Side-chain swaps in a minibinder against an Acinetobacter CheW-like protein

A phenylalanine on one strand of the target, a CheW-like domain-containing protein from Acinetobacter, meets four side chains from two helices of the starting 66-residue minibinder. Every structure and binding outcome here is predicted by computation, and none is measured.

Target sequence: MSNKSNVQNDLNIASAQGLSDLIAVSTGFVDVFKIQCYEQPDILLPQNLVLSVQVHLTGTKVMKWHDLELPVYAVHQPDLDEVTALIIEGEMPSRRFALLCDEMPEALRLRISEVVDVDQEVKENTGIFQYVSIREELCQIPNLDDIYETIIQD

Starting binder: GKTVLEQLKEIYPIAVEAAKKDPLVKRMALVLYLMIGGGGRKTYLELFSQEKLKAMLNKVKKVKAQ

The two are predicted to dock like this:
């Protein structure tokens, strides 16, 4: 487990000093999608978690993609006949799902330091990991595993 | 060998679960999640060394077990 690196550095990641070291890597750029959600803050999602983008007809609880049937998670406005489906990578292929949104989401390049923690309570079973602020706009970070667990129960 | 991006995709969900027990892990989980968007950039390959990611995972697992 511990290697030839400084054992103190390995132990400090879980402390406030470890968080400061991790924050130091935050000056680099990351590419995300900012996904508009109906009556919720926009989702921030790393682009590398999106395997494919497709147009999808609404009204189904599953979507075929290649040889897979994927459960769907809708964040689009109600009453749309046609939406954009983002195929989301899971921990393994069996945990992939389709995120349905209004249209092709905005692509943003952010510094990690621009993503600021917001002290707002996250209710259970919302699919939200936490709220954040970017450039003074409230957004959310999704909990992808919780989302998957919710939609497969439907 | 797994690539750095593949390891990030595996590690961040574990950090998200650990963050439910320890608010100090929450920022680390968020940073790991966002770093997925830095994937193939050469600068991030240096930041994402397999040794560093394994060390982070081990620390997250220790926090989760508390």
């Amino acid at each position: 487990m511990s290697n030839k690196s400084n054992v103190q550095n390995d132990l400090n990641i879980a402390s406030a000093q470890g968080l400061s070291d991790l924050i130091a890597v935050s000056t680099g750029f990351v590419d995300v999608f900012k996904i508009q959600c109906y009556e919720q803050p926009d989702i921030l999602l790393p682009q590398n978690l999106v395997l494919s983008v497709q147009v999808h007809l609404t009204g189904t609880k599953v979507m075929k993609w290649h040889d897979l049937e994927l459960p769907v998670y809708a964040v689009h406005q109600p009453d749309l006949d046609e939406v954009t489906a983002l195929i989301i990578e899971g921990e393994m292929p069996s945990r992939r799902f389709a995120l349905l949104c209004d249209e092709m989401p905005e692509a943003l390049r952010l510094r990690i330091s621009e993503v600021v923690d917001v002290d707002q309570e996250v209710k259970e079973n919302t699919g939200i990991f936490q709220y954040v602020s970017i450039r003074e706009e409230l957004c959310q970070i999704p909990n992808l595993d919780d989302i998957y667990e919710t939609i497969i129960q439907d | 060998g797994k690539t750095v991006l593949e390891q990030l995709k595996e590690i961040y969900p574990i950090a998200v679960e650990a963050a439910k027990k320890d608010p100090l892990v929450k920022r680390m989980a968020l940073v790991l999640y966002l770093m997925i968007g830095g994937g193939g950039r050469k600068t991030y390959l240096e930041l994402f060394s397999q040794e560093k990611l394994k060390a982070m995972l081990n620390k997250v697992k220790k926090v989760k077990a508390q």

That phenylalanine is the target's F129, flanked by binder helices 1 and 2. Helix 2 makes the most extensive contact, while helix 3 lies against target residues 25 to 30. Each step alters the parent sequence, the best design so far, and its swaps carry forward only if they improve on it.

Step 1. With Y33W+Y44F introduced, predicted affinity falls sharply. In the parent, Y33 on helix 2 packs against target P46 and I141 and hydrogen-bonds to the backbone of target L44, while Y44 on helix 3 bonds to that of target F29. Both swaps remove a hydroxyl, but the variant has no reliable pose to show which loss matters.

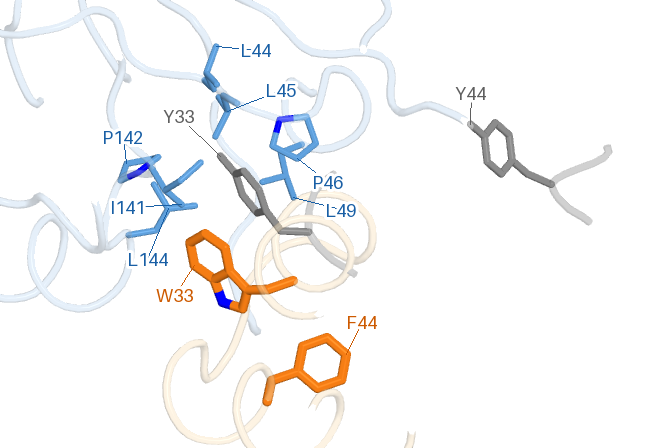
Y33W+Y44F near target L44, P46 and I141, with old side chains gray, new ones orange and target residues blue. These views use one predicted model apiece and draw its polar contacts as dashes; the text follows the consensus of the predictions, so the two can differ.

Step 2. The Y33W variant's modelled engagement with the target fades. Tryptophan keeps the packing and adds target L49, but the bond to target L44 disappears and the binder shifts, so extra ring area seems a poor substitute for the hydroxyl. The milder drop suggests that Y44F added harm in step 1.

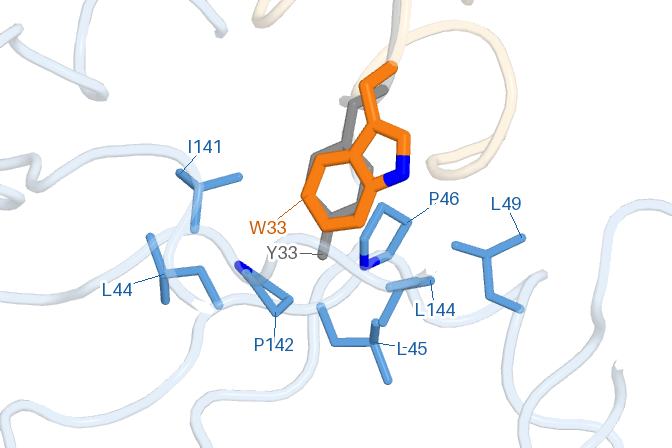
Y33W among target L45, P46, L49 and P142.

Step 3. Per the model, L34P+K59T probably impairs recognition severely. Binder L34 had rested against target I112 and V115, and K59 on helix 4 against target D10 and I13. No dependable complex emerges. Proline lacks a backbone NH and could break helix 2, though its effect is not isolated.

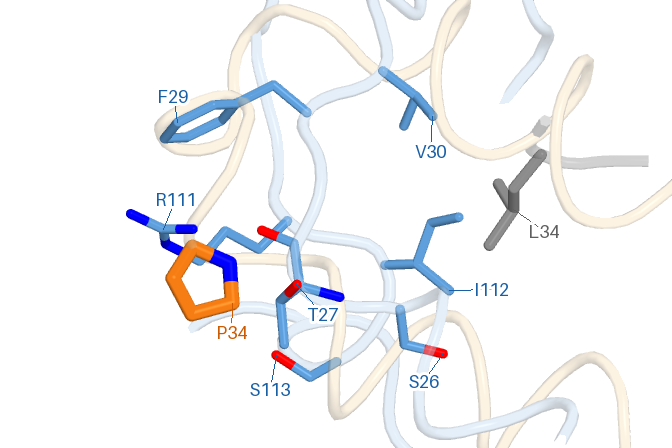
L34P laid onto the parent's pose, near target V30 and I112.

Step 4. With L24I alone, computed affinity drops steeply, and the binder's placement becomes uncertain. L24, early in helix 2, only grazes target A14, so the contacts do not explain so large an effect.

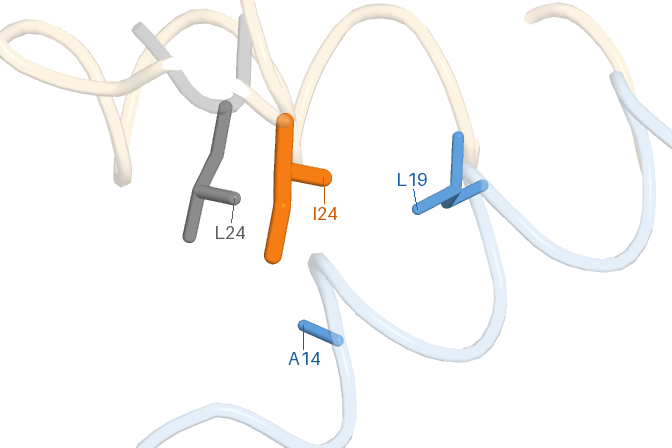
L24I beside target A14 and L19.

Step 5. The R27L+G37H variant's engagement is expected to weaken greatly. On helix 2, R27 had formed a salt bridge with target D117 and hydrogen bonds to the backbone of target I112 and V115, none of which a leucine side chain can supply. Histidine may also crowd the backbone bond between binder G37 and target D31, but no trustworthy pose confirms either idea.

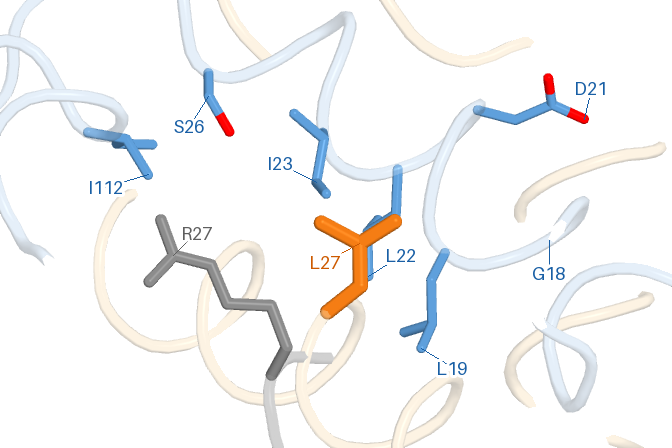
R27L overlaid on the parent's pose, with target D21, L22 and I112.

Step 6. The model suggests that K9Q+L24F badly impairs recognition, leaving no clear binding arrangement. K9 on helix 1 had bonded to the backbone of target N48 and leaned on target L49. Glutamine is shorter and neutral, while phenylalanine adds bulk at binder position 24. Either could be responsible.

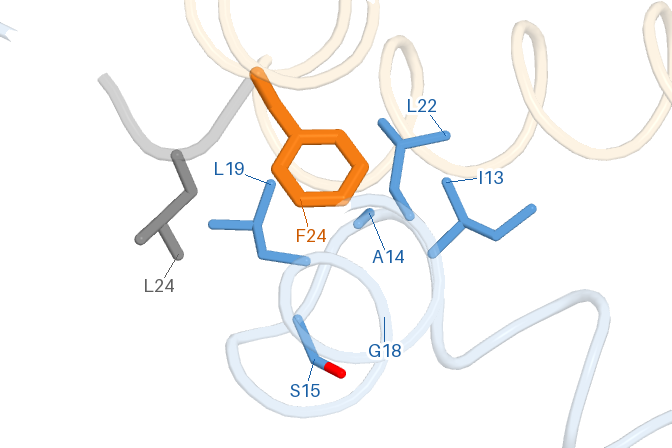
L24F placed on the parent's pose, near target A14, L19 and L22.

Step 7. With L5F+K62Y in place, predicted affinity plunges. L5 on helix 1 had touched target N48, whereas K62 on helix 4 had no lasting partner. The variant cannot be placed with confidence, and these sparse contacts do not say why.

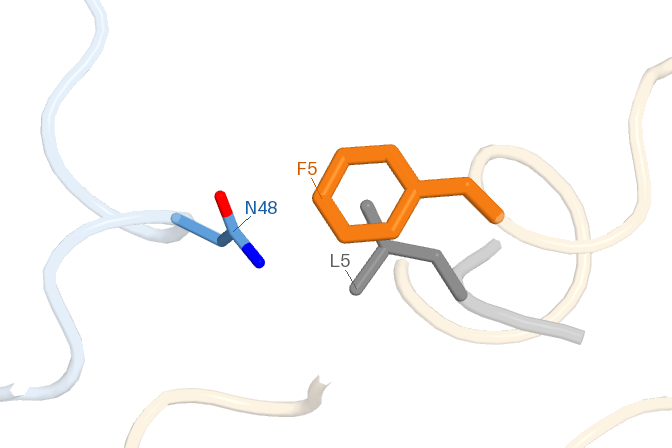
L5F superimposed on the parent's pose, beside target N48.

Step 8. The Y33S+Y44A variant's computed engagement fades drastically, and no settled pose remains. Both binder rings are gone, and serine is probably too short to reach the target backbone as Y33 did. The cost cannot be divided between the swaps.

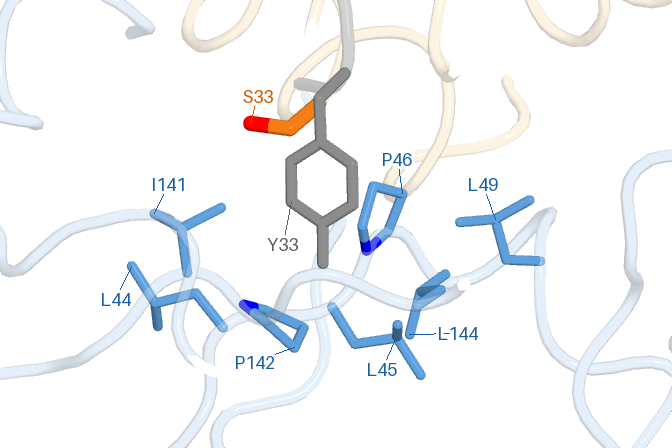
Y33S laid onto the parent's pose, with target L44, P46 and I141.

Step 9. Per the model, L30I+A55G probably does great harm to recognition. L30 on helix 2 had packed against target I141, while A55 on helix 4 made no consistent contact. Both replacements favor helices less than the originals, which might explain the lack of a credible complex.

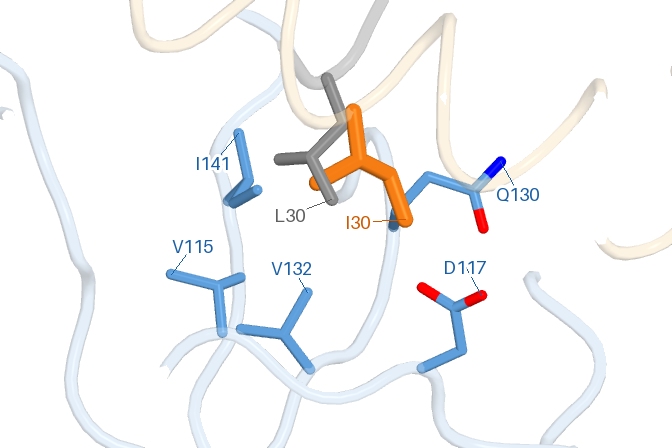
L30I near target V115, V132 and I141.

Step 10. With K20T+Y33V introduced, expected affinity falls a long way and the pose is unresolved. Threonine cannot keep the salt bridge from K20 on helix 1 to target D146, and valine offers neither the ring nor the hydroxyl of binder Y33. Step 2 makes the tyrosine a plausible suspect.

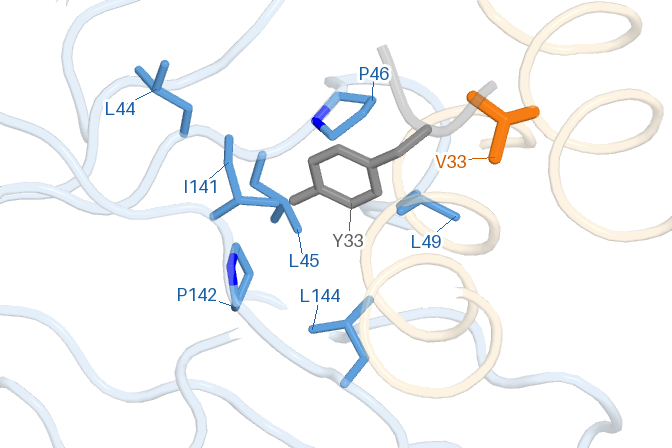
Y33V overlaid on the parent's pose, with target L45, P46 and P142.

Step 11. The K20I+R27L variant's predicted engagement declines steeply, with no convincing pose. Two positive binder side chains become hydrocarbons, leaving target D146 and D117 without their salt-bridge partners. R27L is shared with step 5, which points toward the arginine without isolating it.

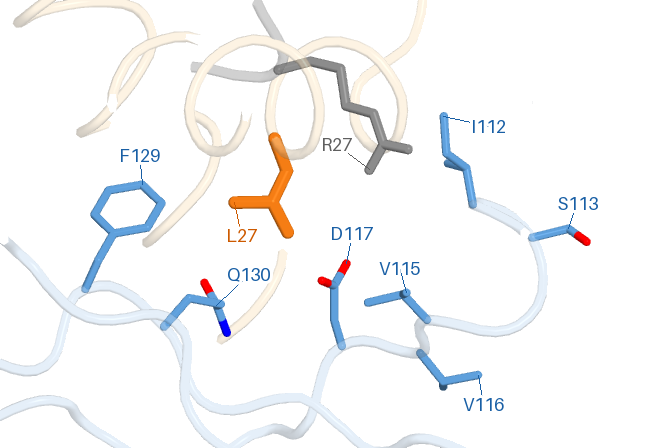
R27L near target I112, V115 and D117.

Step 12. According to the model, Y44N greatly enhances recognition, and the variant becomes the parent sequence. The tyrosine had pressed against target G28, F29 and V30, whereas asparagine only brushes that stretch. The binder shifts, bringing its L30, V31 and L34 against target V115, I23 and V30 respectively, and giving up the salt bridge to target D146. Perhaps a bulky ring here kept helix 2 from seating well. If so, losing Y33 may have masked any similar benefit from alanine in step 8.

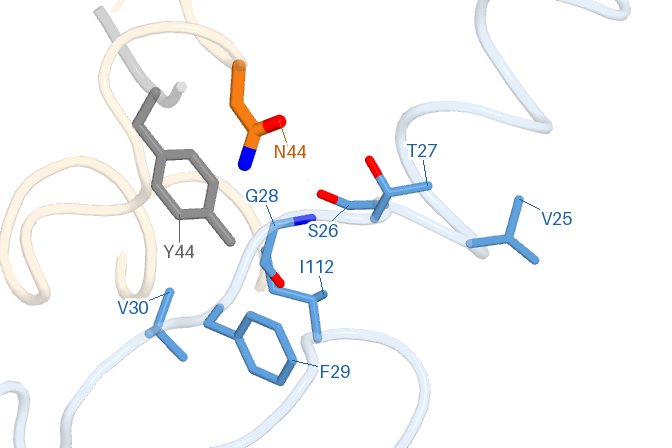
Y44N beside target S26, G28, F29 and V30.

Step 13. With G38K+G40I added, modelled affinity falls. K38, at the end of helix 2, trades glycine's light contacts for packing on target L49, and I40 in the following loop skims target N48. The pose moves, and binder G37 loses a backbone bond to target N48. The glycines may allow a turn that larger residues resist.

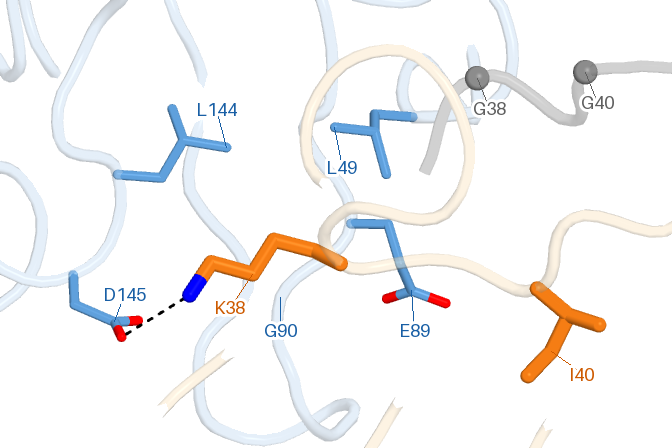
G38K+G40I near target L49, E89 and L144, with the old binder laid onto the new pose.

Step 14. The A19R+T43E variant's engagement is predicted to intensify, and both swaps carry forward. On helix 1, R19 keeps alanine's contact with target F129 and is long enough to hydrogen-bond to its backbone too. On helix 3, E43 meets target F29, where threonine had no steady partner. Binder Y33 also gains target F129, and binder L30 exchanges target V115 for Q130 and V132. The credit belongs to the pair.

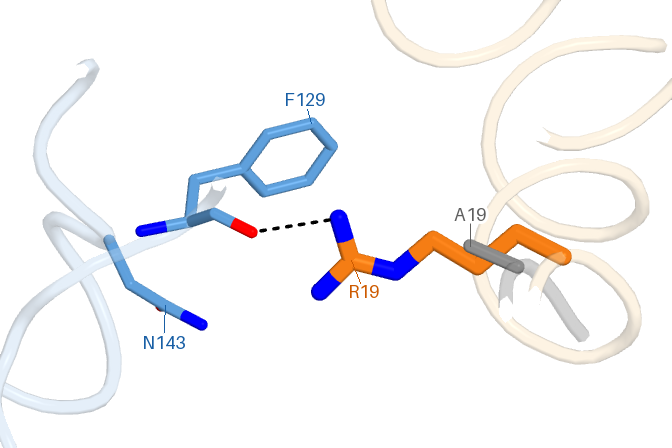
A19R beside target F129 and N143.

Step 15. Per the model, V31W+L47N probably impairs recognition. W31 on helix 2 retains target I112 and adds I23, while position 47 on helix 3 touches the target only lightly before and after. Binder L30 loses target V132. The large ring may disturb nearby packing, or asparagine may suit helix 3 poorly.

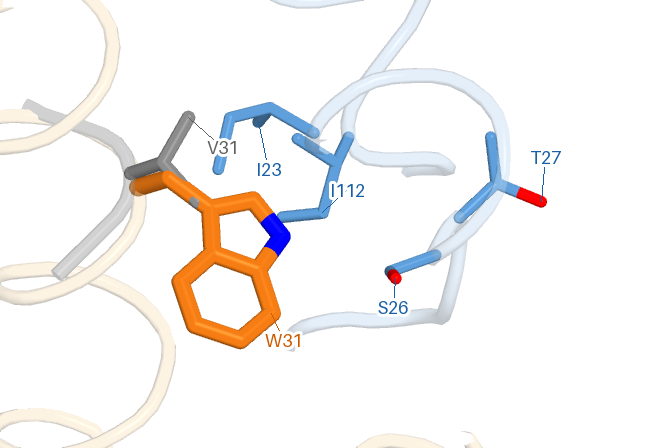
V31W among target I23, T27 and I112.

Step 16. With M28I introduced, computed affinity holds about steady, and the parent keeps methionine. Both residues pack from helix 2 against target I23, which seems to accept either hydrophobic shape.

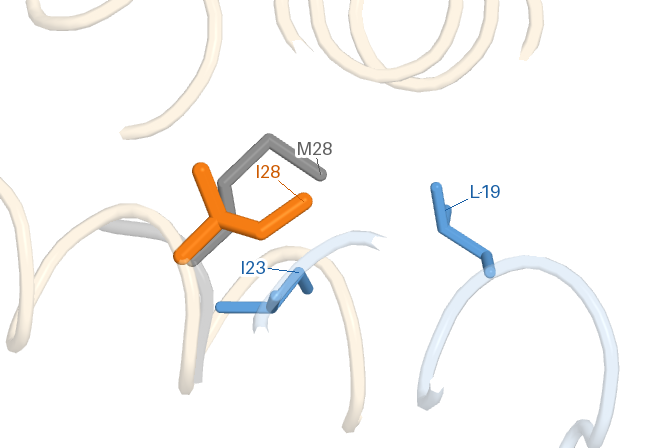
M28I beside target L19 and I23.

Step 17. The L24V+G37K variant's modelled engagement strengthens, making it the parent sequence. V24 keeps target L19 but releases I23. Where glycine made only glancing contacts, K37 forms a salt bridge with target E91 and bonds through its backbone to target N48. The charge pair is an appealing explanation, though it is not tested alone. Valine branches like isoleucine, so branching by itself is unlikely to explain step 4.

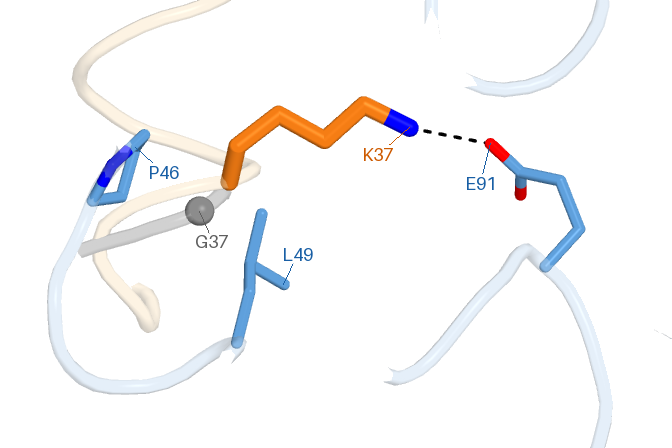
G37K near target P46, L49 and E91.

Step 18. In the model, M35V+E43D leaves recognition roughly intact, and neither swap is kept. M35 on helix 2 only skims target V25, G28 and I112, and valine retains the last of these. The shorter D43 loses what is by now a faint touch on target F29. Neither contact appears to bear much load.

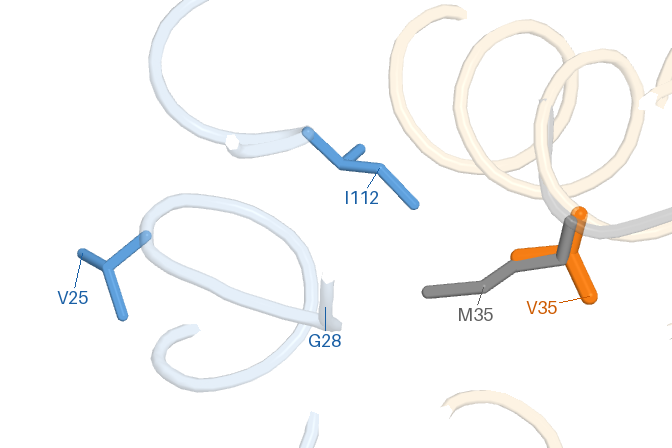
M35V near target V25, G28 and I112.

Step 19. With G39N introduced, predicted affinity falls. This loop glycine had grazed target N48, and asparagine gains a hydrogen bond to the backbone of target F29. The contacts do not account for the decline, though the loop may need glycine's flexibility.

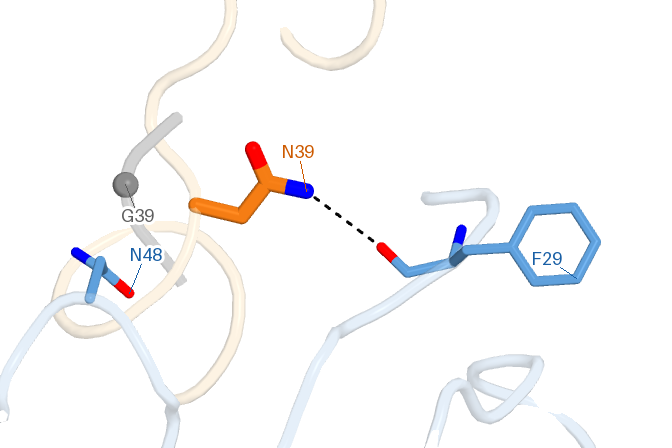
G39N with target F29 and N48.

The best design overall comes from step 17. It carries A19R+L24V+G37K+T43E+Y44N, has a confidently modelled interface and is predicted to bind far better than the start.

Final binder: GKTVLEQLKEIYPIAVEARKKDPVVKRMALVLYLMIKGGGRKENLELFSQEKLKAMLNKVKKVKAQ

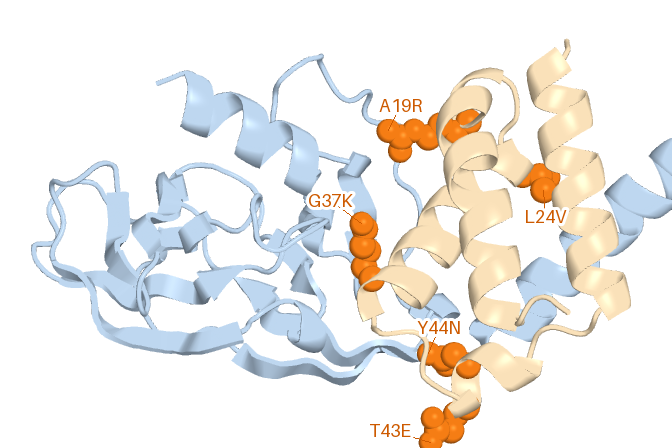
The whole final complex, with the target pale blue, the binder pale orange and side chains that differ from the start as orange spheres.

The predictions favor an interface built around binder helix 2, with aliphatic side chains on its contact face: L30 against target Q130 and V132, V31 against target I112, and L34 against target I112 and V115. They prefer tyrosine at binder position 33, where in the final model the ring meets target P46, F129 and I141 and the hydroxyl reaches the backbone of P142. Arginine at binder position 27 suits target D117 and the nearby backbone, though its replacement is seen only in paired swaps.

Around this core, the clearest predicted preference is for a small polar asparagine over tyrosine at binder position 44, which in the final model bonds to the backbone of target F29. Long positive side chains at binder positions 19 and 37, reaching target F129 and E91, each belong to a favored pair. Binder positions 28, 35 and 43 tolerate the conservative swaps tried. The predictions argue against variants that put proline in helix 2, bring tryptophan into its contact face or replace the glycines at positions 38 to 40, even when the swap adds a contact.